Biochemist: The target is a plasmid stabilization system protein: MVLRIFISPKATRDLDNISDYLAQNNPDVALRFFDTTRQTIAKLAQTPYLGSLYFSNNSQLEGLRKWKVKGFDKYLIFYLIENEQLIIIRILHVSRNIRKIFNQEN

The starting antibody Fv, numbered sequentially along its heavy (HC) and light (LC) chains, is: VH: EVKLVESGGGLVKLGGSLKLSCAASGFTFDFPFESWVRQTPEKRLELVAAISPKGAITYYPDTVKGLFTISRDNAKNTLYLQMSRLKSEDTALYYCTRAVRLGGDFGYPEYWGQGTSVTVSS VL: DIVLTQSTSSLSASLGDRVTITCRASQDIIDFLSWYQQRPDGTVKLLIYYTALLASGVPSRFSGSGSGTDYSLTITNLEQEDIATYFCQQSKSLLRTTFGGGTKLEIK

Co-folded model of the target and the binder:
């Protein structure tokens, strides 16, 4: 059973921002990042428990999981599984203060 | 409900230039990829340009690279295709497309306009 | 670039029939295959995405299947409105998408 995919507005902005950053150095890398992110999310929709649990103090994110973008080891997809949906919450670089981001997340 | 309306097509001489526009109306979608797809007289569909949501990434097949330029004005919900040094092979019906994220998918071109005709004559 | 081949360019069938249109990719496209209907007036409509998922408002008599390099569109209980040309499209690379050559469906 393949879960339905929902990409949050914040995750959409994350994807745009990362792609803009990557394109400054190499537009082909940015294109590949878009494509492999789509492919990784599709894989998660088929096998949603692949990602490991990520614990935060934000109760609205209970059950949050993380999984790296294939081919881009420094980028993590953060997602929830809810009501037969795969909900993409954020896509973040590992150098970011991820704990602070999620503690401030509405 | 996205509606896409192309304009700017017409008859143009070999080596000429033409700028196509595509006006979108309806609700704003998160993560819209946009592209220009042409249908040749032989009825084959070909991507001629694609652009990412904020315009940071553009793509052109080799047949039009350096000759066509895709751009978007997100404030006006308008997509453009600037065509230069037109050849007879560029005669086609030009569609704009918009791929939007819907509750179960992302990244597939879902909306197509009706097309605007470009005829390149000698 | 990824070449998509629709081996049948035209197809004739009767109302109520079941037809299958095939699409073969030159490399594994990992289920990133969609089907479009182009009506005689030129209107293009998405039918199927991600191999088998129906687009909004598409009747359940349309279905898709396949994997790897081999994909198909099946239409059951053919109706007059199904007179159209059907195109497959791969989006393994979203910005480098390619299309099959089309299969024109005619109904007697």
């Amino acid at each position: 059973m393949v879960l339905r995919i929902f990409i949050s507005p914040k995750a959409t902005r994350d994807l745009d921002n990362i792609s803009d950053y990557l394109a400054q150095n190499n537009p082909d890398v940015a294109l590949r990042f878009f494509d492999t992110t789509r492919q990784t999310i599709a894989k998660l929709a088929q096998t949603p428990y692949l990602g490991s649990l990520y614990f935060s103090n934000n109760s609205q994110l209970e059950g949050l999981r993380k999984w790296k973008v294939k081919g881009f080891d420094k980028y993590l997809i953060f997602y929830l599984i809810e009501n037969e949906q795969l909900i993409i919450i954020r896509i973040l670089h590992v150098s970011r203060n991820i704990r602070k981001i999620f503690n401030q997340e509405n | 409900e996205v509606k896409l309306v192309e304009s700017g097509g017409g008859l143009v001489k070999l080596g000429g230039s033409l700028k196509l526009s595509c006006a979108a109306s309806g609700f704003t979608f998160d993560f819209p990829f946009e592209s220009w797809v042409r249908q040749t007289p032989e009825k084959r569909l070909e991507l001629v340009a694609a652009i990412s949501p904020k315009g940071a990434i553009t793509y052109y097949p080799d047949t039009v690279k350096g000759l066509f330029t895709i751009s978007r004005d997100n404030a006006k919900n308008t997509l453009y295709l600037q065509m230069s040094r037109l050849k007879s092979e560029d005669t086609a019906l030009y569609y704009c497309t918009r791929a939007v994220r819907l509750g179960g998918d992302f990244g597939y071109p879902e909306y197509w306009g009706q097309g605007t005709s470009v005829t390149v004559s000698s | 670039d990824i070449v998509l081949t629709q081996s049948t360019s035209s197809l004739s069938a009767s109302l109520g029939d079941r037809v299958t249109i095939t699409c073969r990719a030159s490399q594994d496209i990992i289920d990133f295959l969609s089907w479009y209907q182009q009506r005689p007036d030129g209107t293009v409509k998405l039918l199927i995405y991600y191999t088998a998922l129906l687009a909004s408002g598409v009747p359940s008599r349309f279905s898709g299947s396949g994997s790897g390099t081999d994909y198909s569109l099946t239409i059951t209980n053919l109706e007059q409105e199904d007179i159209a040309t059907y195109f497959c499209q791969q989006s393994k690379s979203l910005l480098r998408t390619t299309f099959g050559g089309g299969t024109k469906l005619e109904i007697k």

Structural biologist: Every structure and change in binding here is predicted, not measured.

Biochemist: How do HC K54R, HC Y59R and LC S93R alter recognition of the target?

Structural biologist: Predicted recognition improves, making this the running best. Where lysine only grazed the target, HC R54 packs against D16, hydrogen-bonds to N17 and forms a salt bridge with D20. HC R59 adds contacts with target D28 and L31. LC R93 gives up serine's hydrogen bond to target D35. Arginines plausibly suit this acidic surface, though no mutation is isolated.

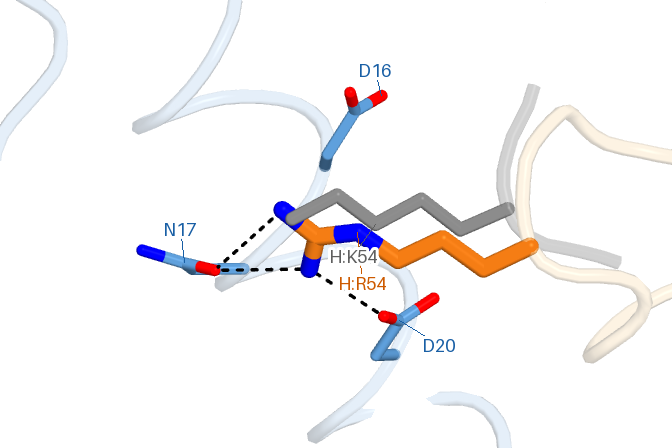
HC K54R beside target D16, N17 and D20, with the old side chain gray, the new orange and target residues blue. Each close-up shows one of several predicted models, with close polar atoms joined by dashes; a bond that most other predictions lack is treated as absent in the text.

Biochemist: How would you describe the impact of HC G107N, LC I30V and LC L95I?

Structural biologist: Negative in the prediction, so they are dropped. The shorter LC V30 no longer reaches target Q39, which may be the cost. HC 107 still skims target R38, and LC 95 still rests against target L31.

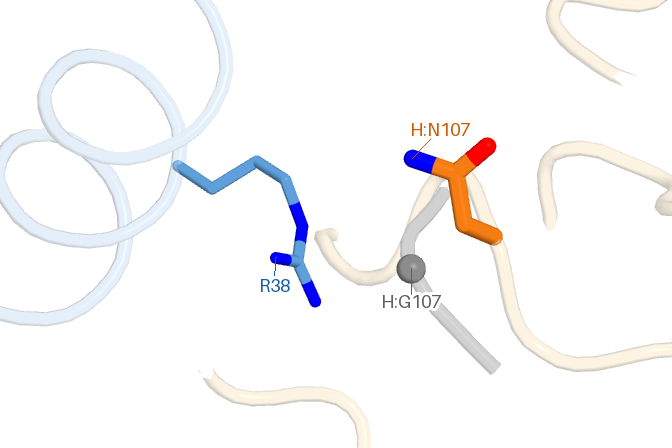
HC G107N beside target R38.

Biochemist: Is the variant with HC P53V, LC L53A and LC S91G a worse binder than the running best?

Structural biologist: Yes, it is predicted to bind worse. LC G91 keeps the backbone hydrogen bond to target R38 but lacks serine's hydroxyl for the second. The other mutations remove faint contacts, and hydrogen bonds to target R4 and Q46 disappear elsewhere.

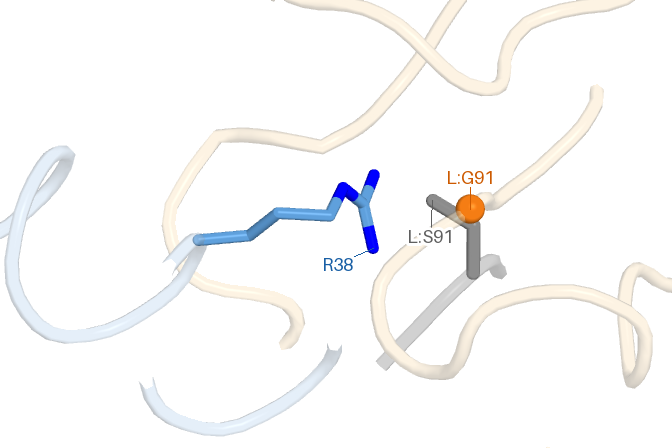
LC S91G beside target R38.

Biochemist: What are HC R54P, LC L53F and LC L95P likely to do to binding?

Structural biologist: Diminish it greatly, by prediction. HC P54 touches target D20 but cannot supply arginine's salt bridge there or its hydrogen bond to N17. LC P95 scarcely reaches target L31. LC F53 gains packing against target R4, apparently too little to compensate.

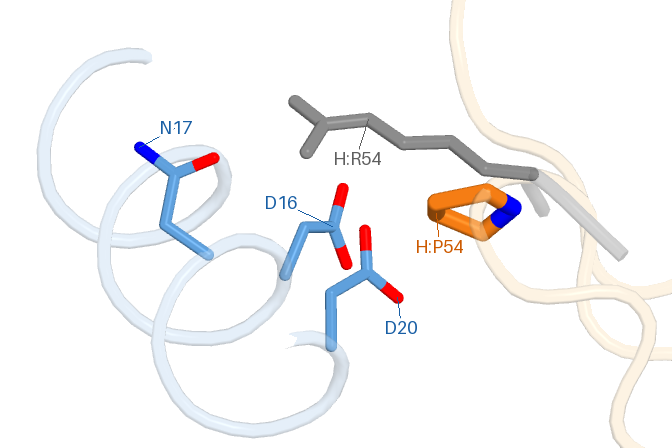
HC R54P beside target D16, N17 and D20.

Biochemist: In what direction, if any, would HC G107A, LC F32K and LC Y50T move binding?

Structural biologist: Predicted binding stays about level, and the running best stands. LC K32 replaces aromatic packing with a positive charge near target R38, and LC T50 loses target V2, A42 and Q46. HC 107 remains marginal. These changes look harmful, so the contacts don't explain the outcome.

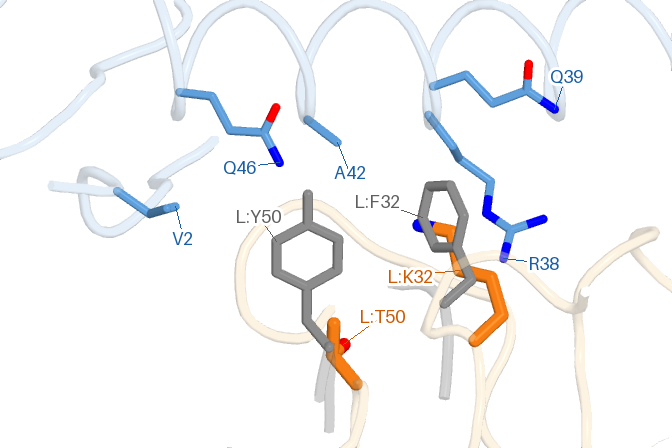
LC F32K and LC Y50T beside target V2, R38, Q39, A42 and Q46.

Biochemist: Up, down or flat: how do HC R101T, HC G104N and LC L95P affect binding?

Structural biologist: Down, as modelled. HC T101 trades a salt bridge with target D16 for a hydrogen bond to T12. HC N104 loses glycine's backbone bond to target I5, and HC D105 loses its salt bridge to target R38. LC P95 stays against target L31 this time, which suggests the heavy-chain losses matter.

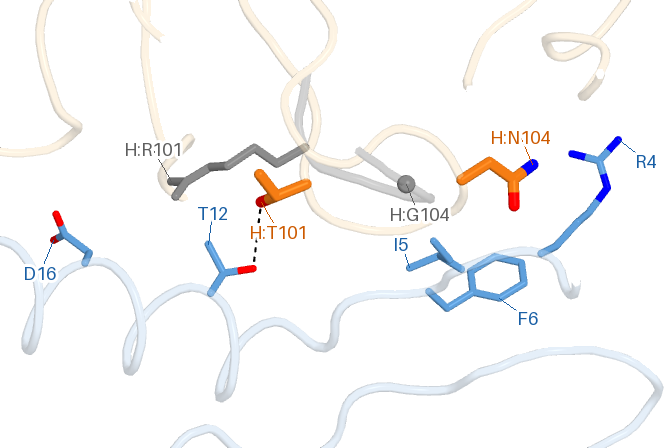
HC R101T and HC G104N beside target R4, I5, F6, T12 and D16.

Biochemist: How do HC F106Y, HC G107A and LC S91G alter recognition?

Structural biologist: Predicted recognition worsens. HC Y106 gains a hydrogen bond to target D16 and keeps F34, but loses I7, L15 and R38. HC 107 changes little. LC G91 again forfeits one bond to target R38, hinting that serine is useful there.

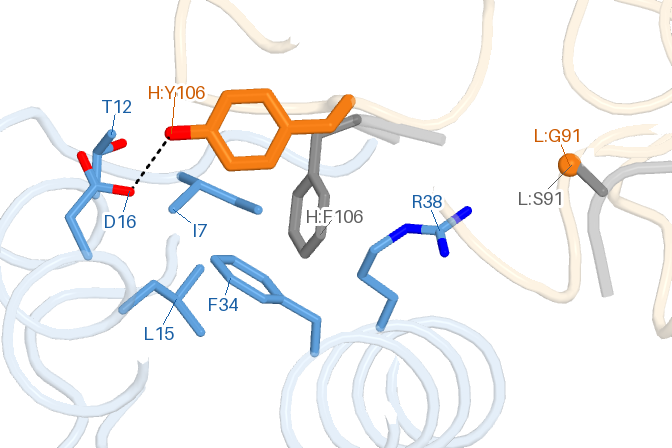
HC F106Y and LC S91G beside target I7, T12, L15, D16, F34 and R38.

Biochemist: What is the impact of LC L95F alone?

Structural biologist: Positive in the prediction, and it joins the running best. Both side chains lie against L31 on a target helix. The larger aromatic ring may cover that hydrophobic residue more fully.

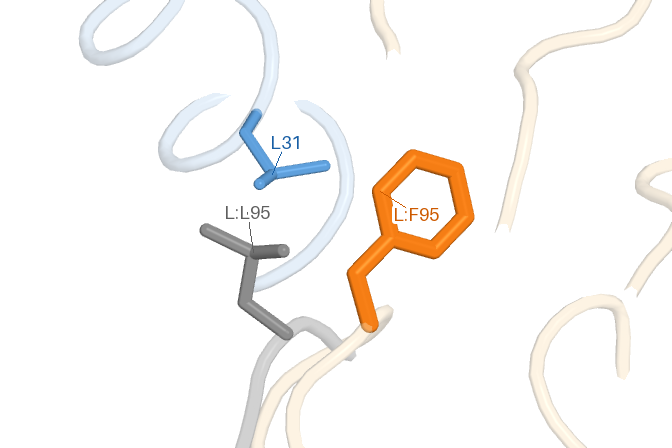
LC L95F beside target L31.

Biochemist: Does LC K92Y make a worse binder than the running best?

Structural biologist: No, predicted binding is about the same, so it isn't kept. Lysine only brushed target D35, R38 and Q39, whereas tyrosine settles against Q39. However, LC I30 loses that same residue and LC Y50 loses target V2 and Q46, perhaps cancelling the gain.

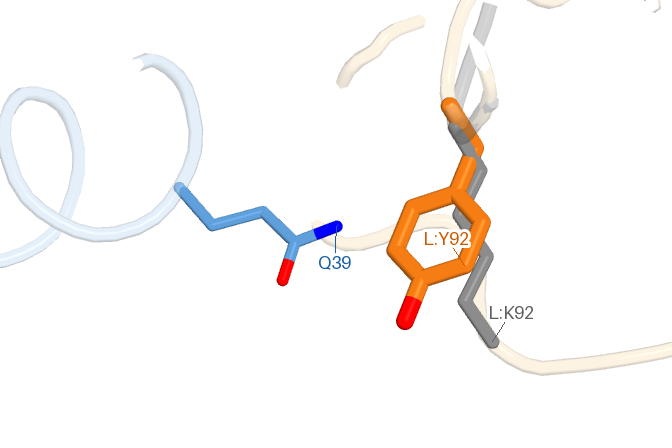
LC K92Y beside target Q39.

Biochemist: What are HC F106P, LC A52S and LC K92Y likely to do?

Structural biologist: They are expected to enhance binding, and all three enter the running best. HC P106 sits against target F34, replacing phenylalanine's contacts with I7, L15 and R38, while HC G103 gains a backbone bond to target I7. LC Y92 packs against target Q39 and bonds to it through its backbone; LC S52 makes no lasting contact. HC R59 loses its salt bridge. Since the tyrosine alone was neutral, proline may help by shaping its loop against the target strand, though it isn't isolated.

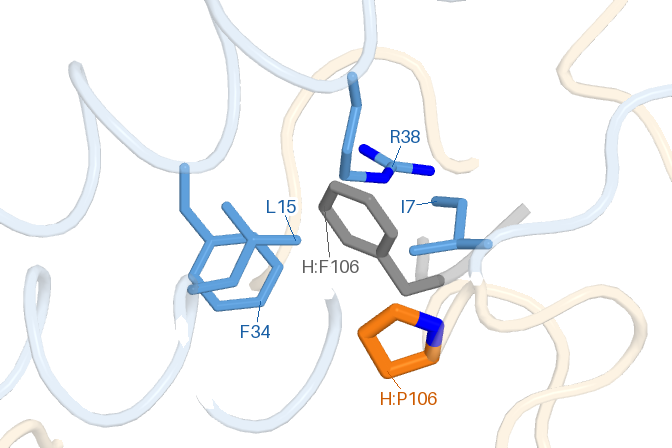
HC F106P beside target I7, L15, F34 and R38.

Biochemist: Which way, if any, would HC S52G, LC Y92W and LC F95M move binding?

Structural biologist: Downward, as computed. LC W92 and LC M95 keep their target partners, Q39 and L31, and HC 52 has none either way. Nearby, HC A56 loses target D20 and HC I57 loses target A23. Glycine may loosen that loop, or methionine may fit less well than phenylalanine.

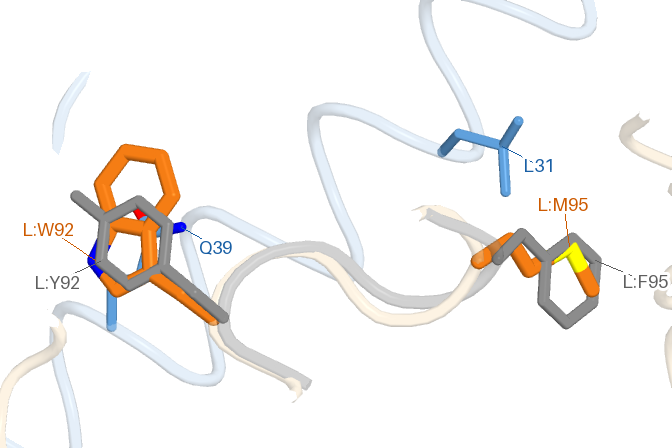
LC Y92W and LC F95M beside target L31 and Q39.

Biochemist: Up, down or flat for HC A56T, HC G103N and LC F95N?

Structural biologist: Sharply down, in the prediction. HC N103 swaps glycine's backbone pairing with target I7 for a bond to the I5 backbone. LC N95 puts a polar amide against hydrophobic target L31. HC T56 now hydrogen-bonds to target D20, but HC R54 loses target N17. Either asparagine could plausibly be costly.

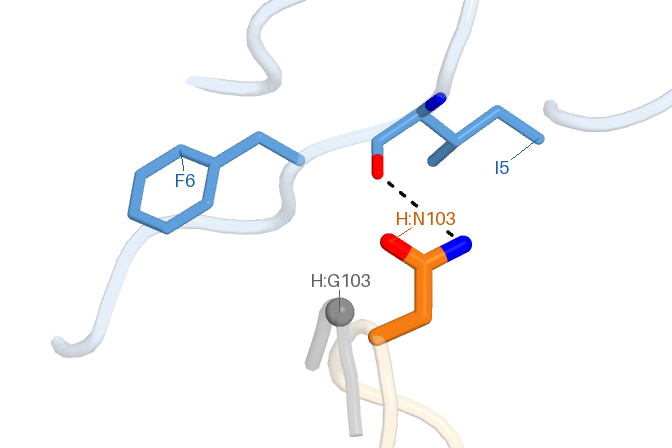
HC G103N beside target I5 and F6.

Biochemist: How does HC F33Y alter recognition?

Structural biologist: Predicted recognition is essentially unchanged, so phenylalanine stays. The ring still meets target F34, and the hydroxyl adds a hydrogen bond to target D16. That bond may only repay the cost of shedding water.

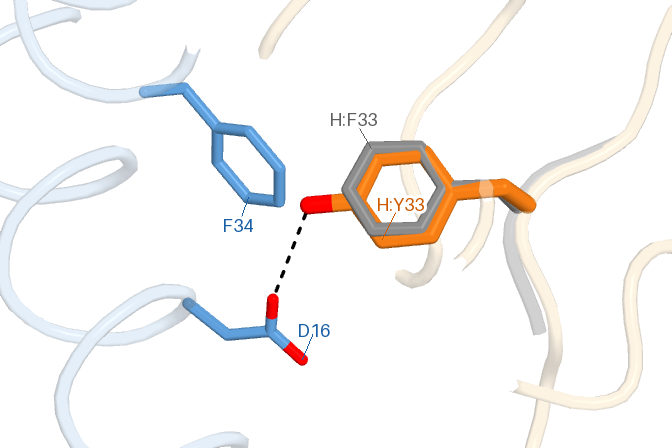
HC F33Y beside target D16 and F34.

Biochemist: How would you describe the impact of HC P53K, HC A56I and LC I30L?

Structural biologist: Negligible, as modelled, and none is kept. HC 53 still grazes target D16, and HC 56 still meets target D20. LC 30 moves from target A42 to Q39 and K43, possibly offsetting packing lost elsewhere on target A30, L31 and F34.

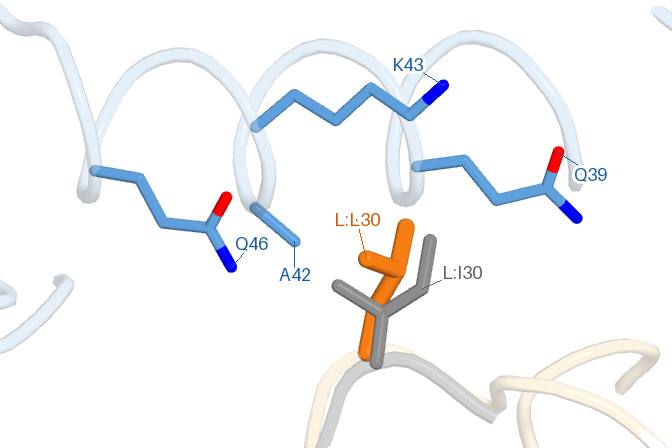
LC I30L beside target Q39, A42, K43 and Q46.

Biochemist: Is the variant with HC R101V, HC G103T and HC P106Y worse than the running best?

Structural biologist: Yes, it is predicted to bind far worse. HC V101 cannot form the salt bridge to target D16, and HC T103 loses the backbone bond to target I7. HC Y106 keeps target F34 and adds L15, but neither that nor new salt bridges elsewhere appears to compensate.

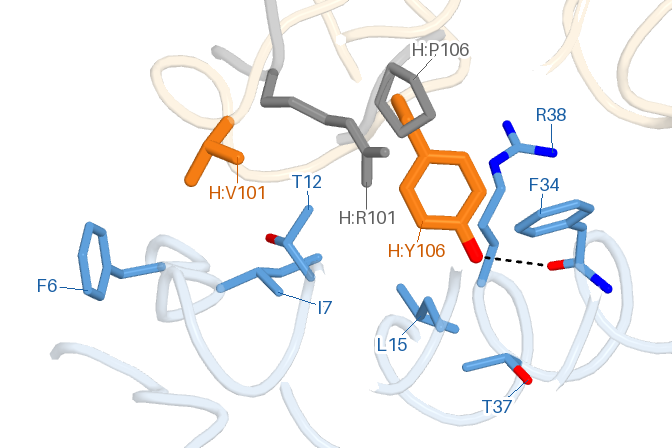
HC P106Y and HC R101V beside target F6, I7, T12, L15, F34, T37 and R38.

Biochemist: Which design is best overall?

Structural biologist: The one carrying HC K54R, Y59R and F106P with LC A52S, K92Y, S93R and L95F. It is predicted to bind far better than the start, with a confidently modelled interface: VH: EVKLVESGGGLVKLGGSLKLSCAASGFTFDFPFESWVRQTPEKRLELVAAISPRGAITRYPDTVKGLFTISRDNAKNTLYLQMSRLKSEDTALYYCTRAVRLGGDPGYPEYWGQGTSVTVSS VL: DIVLTQSTSSLSASLGDRVTITCRASQDIIDFLSWYQQRPDGTVKLLIYYTSLLASGVPSRFSGSGSGTDYSLTITNLEQEDIATYFCQQSYRLFRTTFGGGTKLEIK

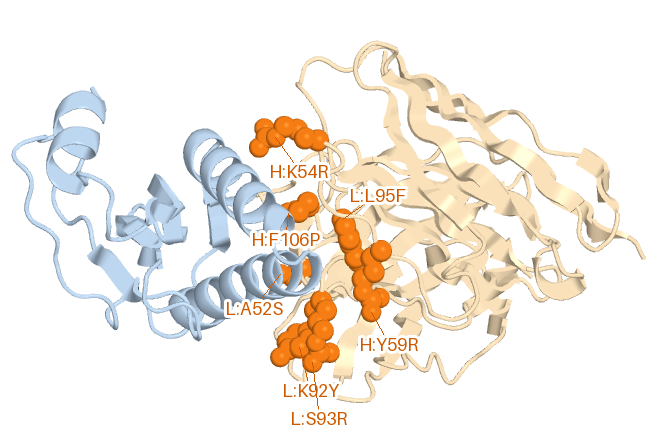
The final complex, with the target pale blue, the binder pale orange and side chains that differ from the start as orange spheres.

Biochemist: What does this target want from a binder?

Structural biologist: The predictions favor complementary charges: HC R54 at target D20, HC R101 at target D16 and HC D105 at target R38, which also bonds to the hydroxyl of LC S91.

They favor hydrophobic cover along the helical face, with HC F33, HC P106 and LC L94 on target F34, and HC I57 and LC F95 on target L31. That last phenylalanine is the only gain traced to a single mutation. At the target strand, they favor glycines at HC 103 and 104, probably because these let the backbones pair.

Variants that remove those arginines, enlarge those glycines, strip the LC 91 hydroxyl or make LC 95 polar all fare worse in the predictions, though always alongside other mutations. An extra contact alone, as with HC F33Y or LC K92Y, need not improve predicted binding.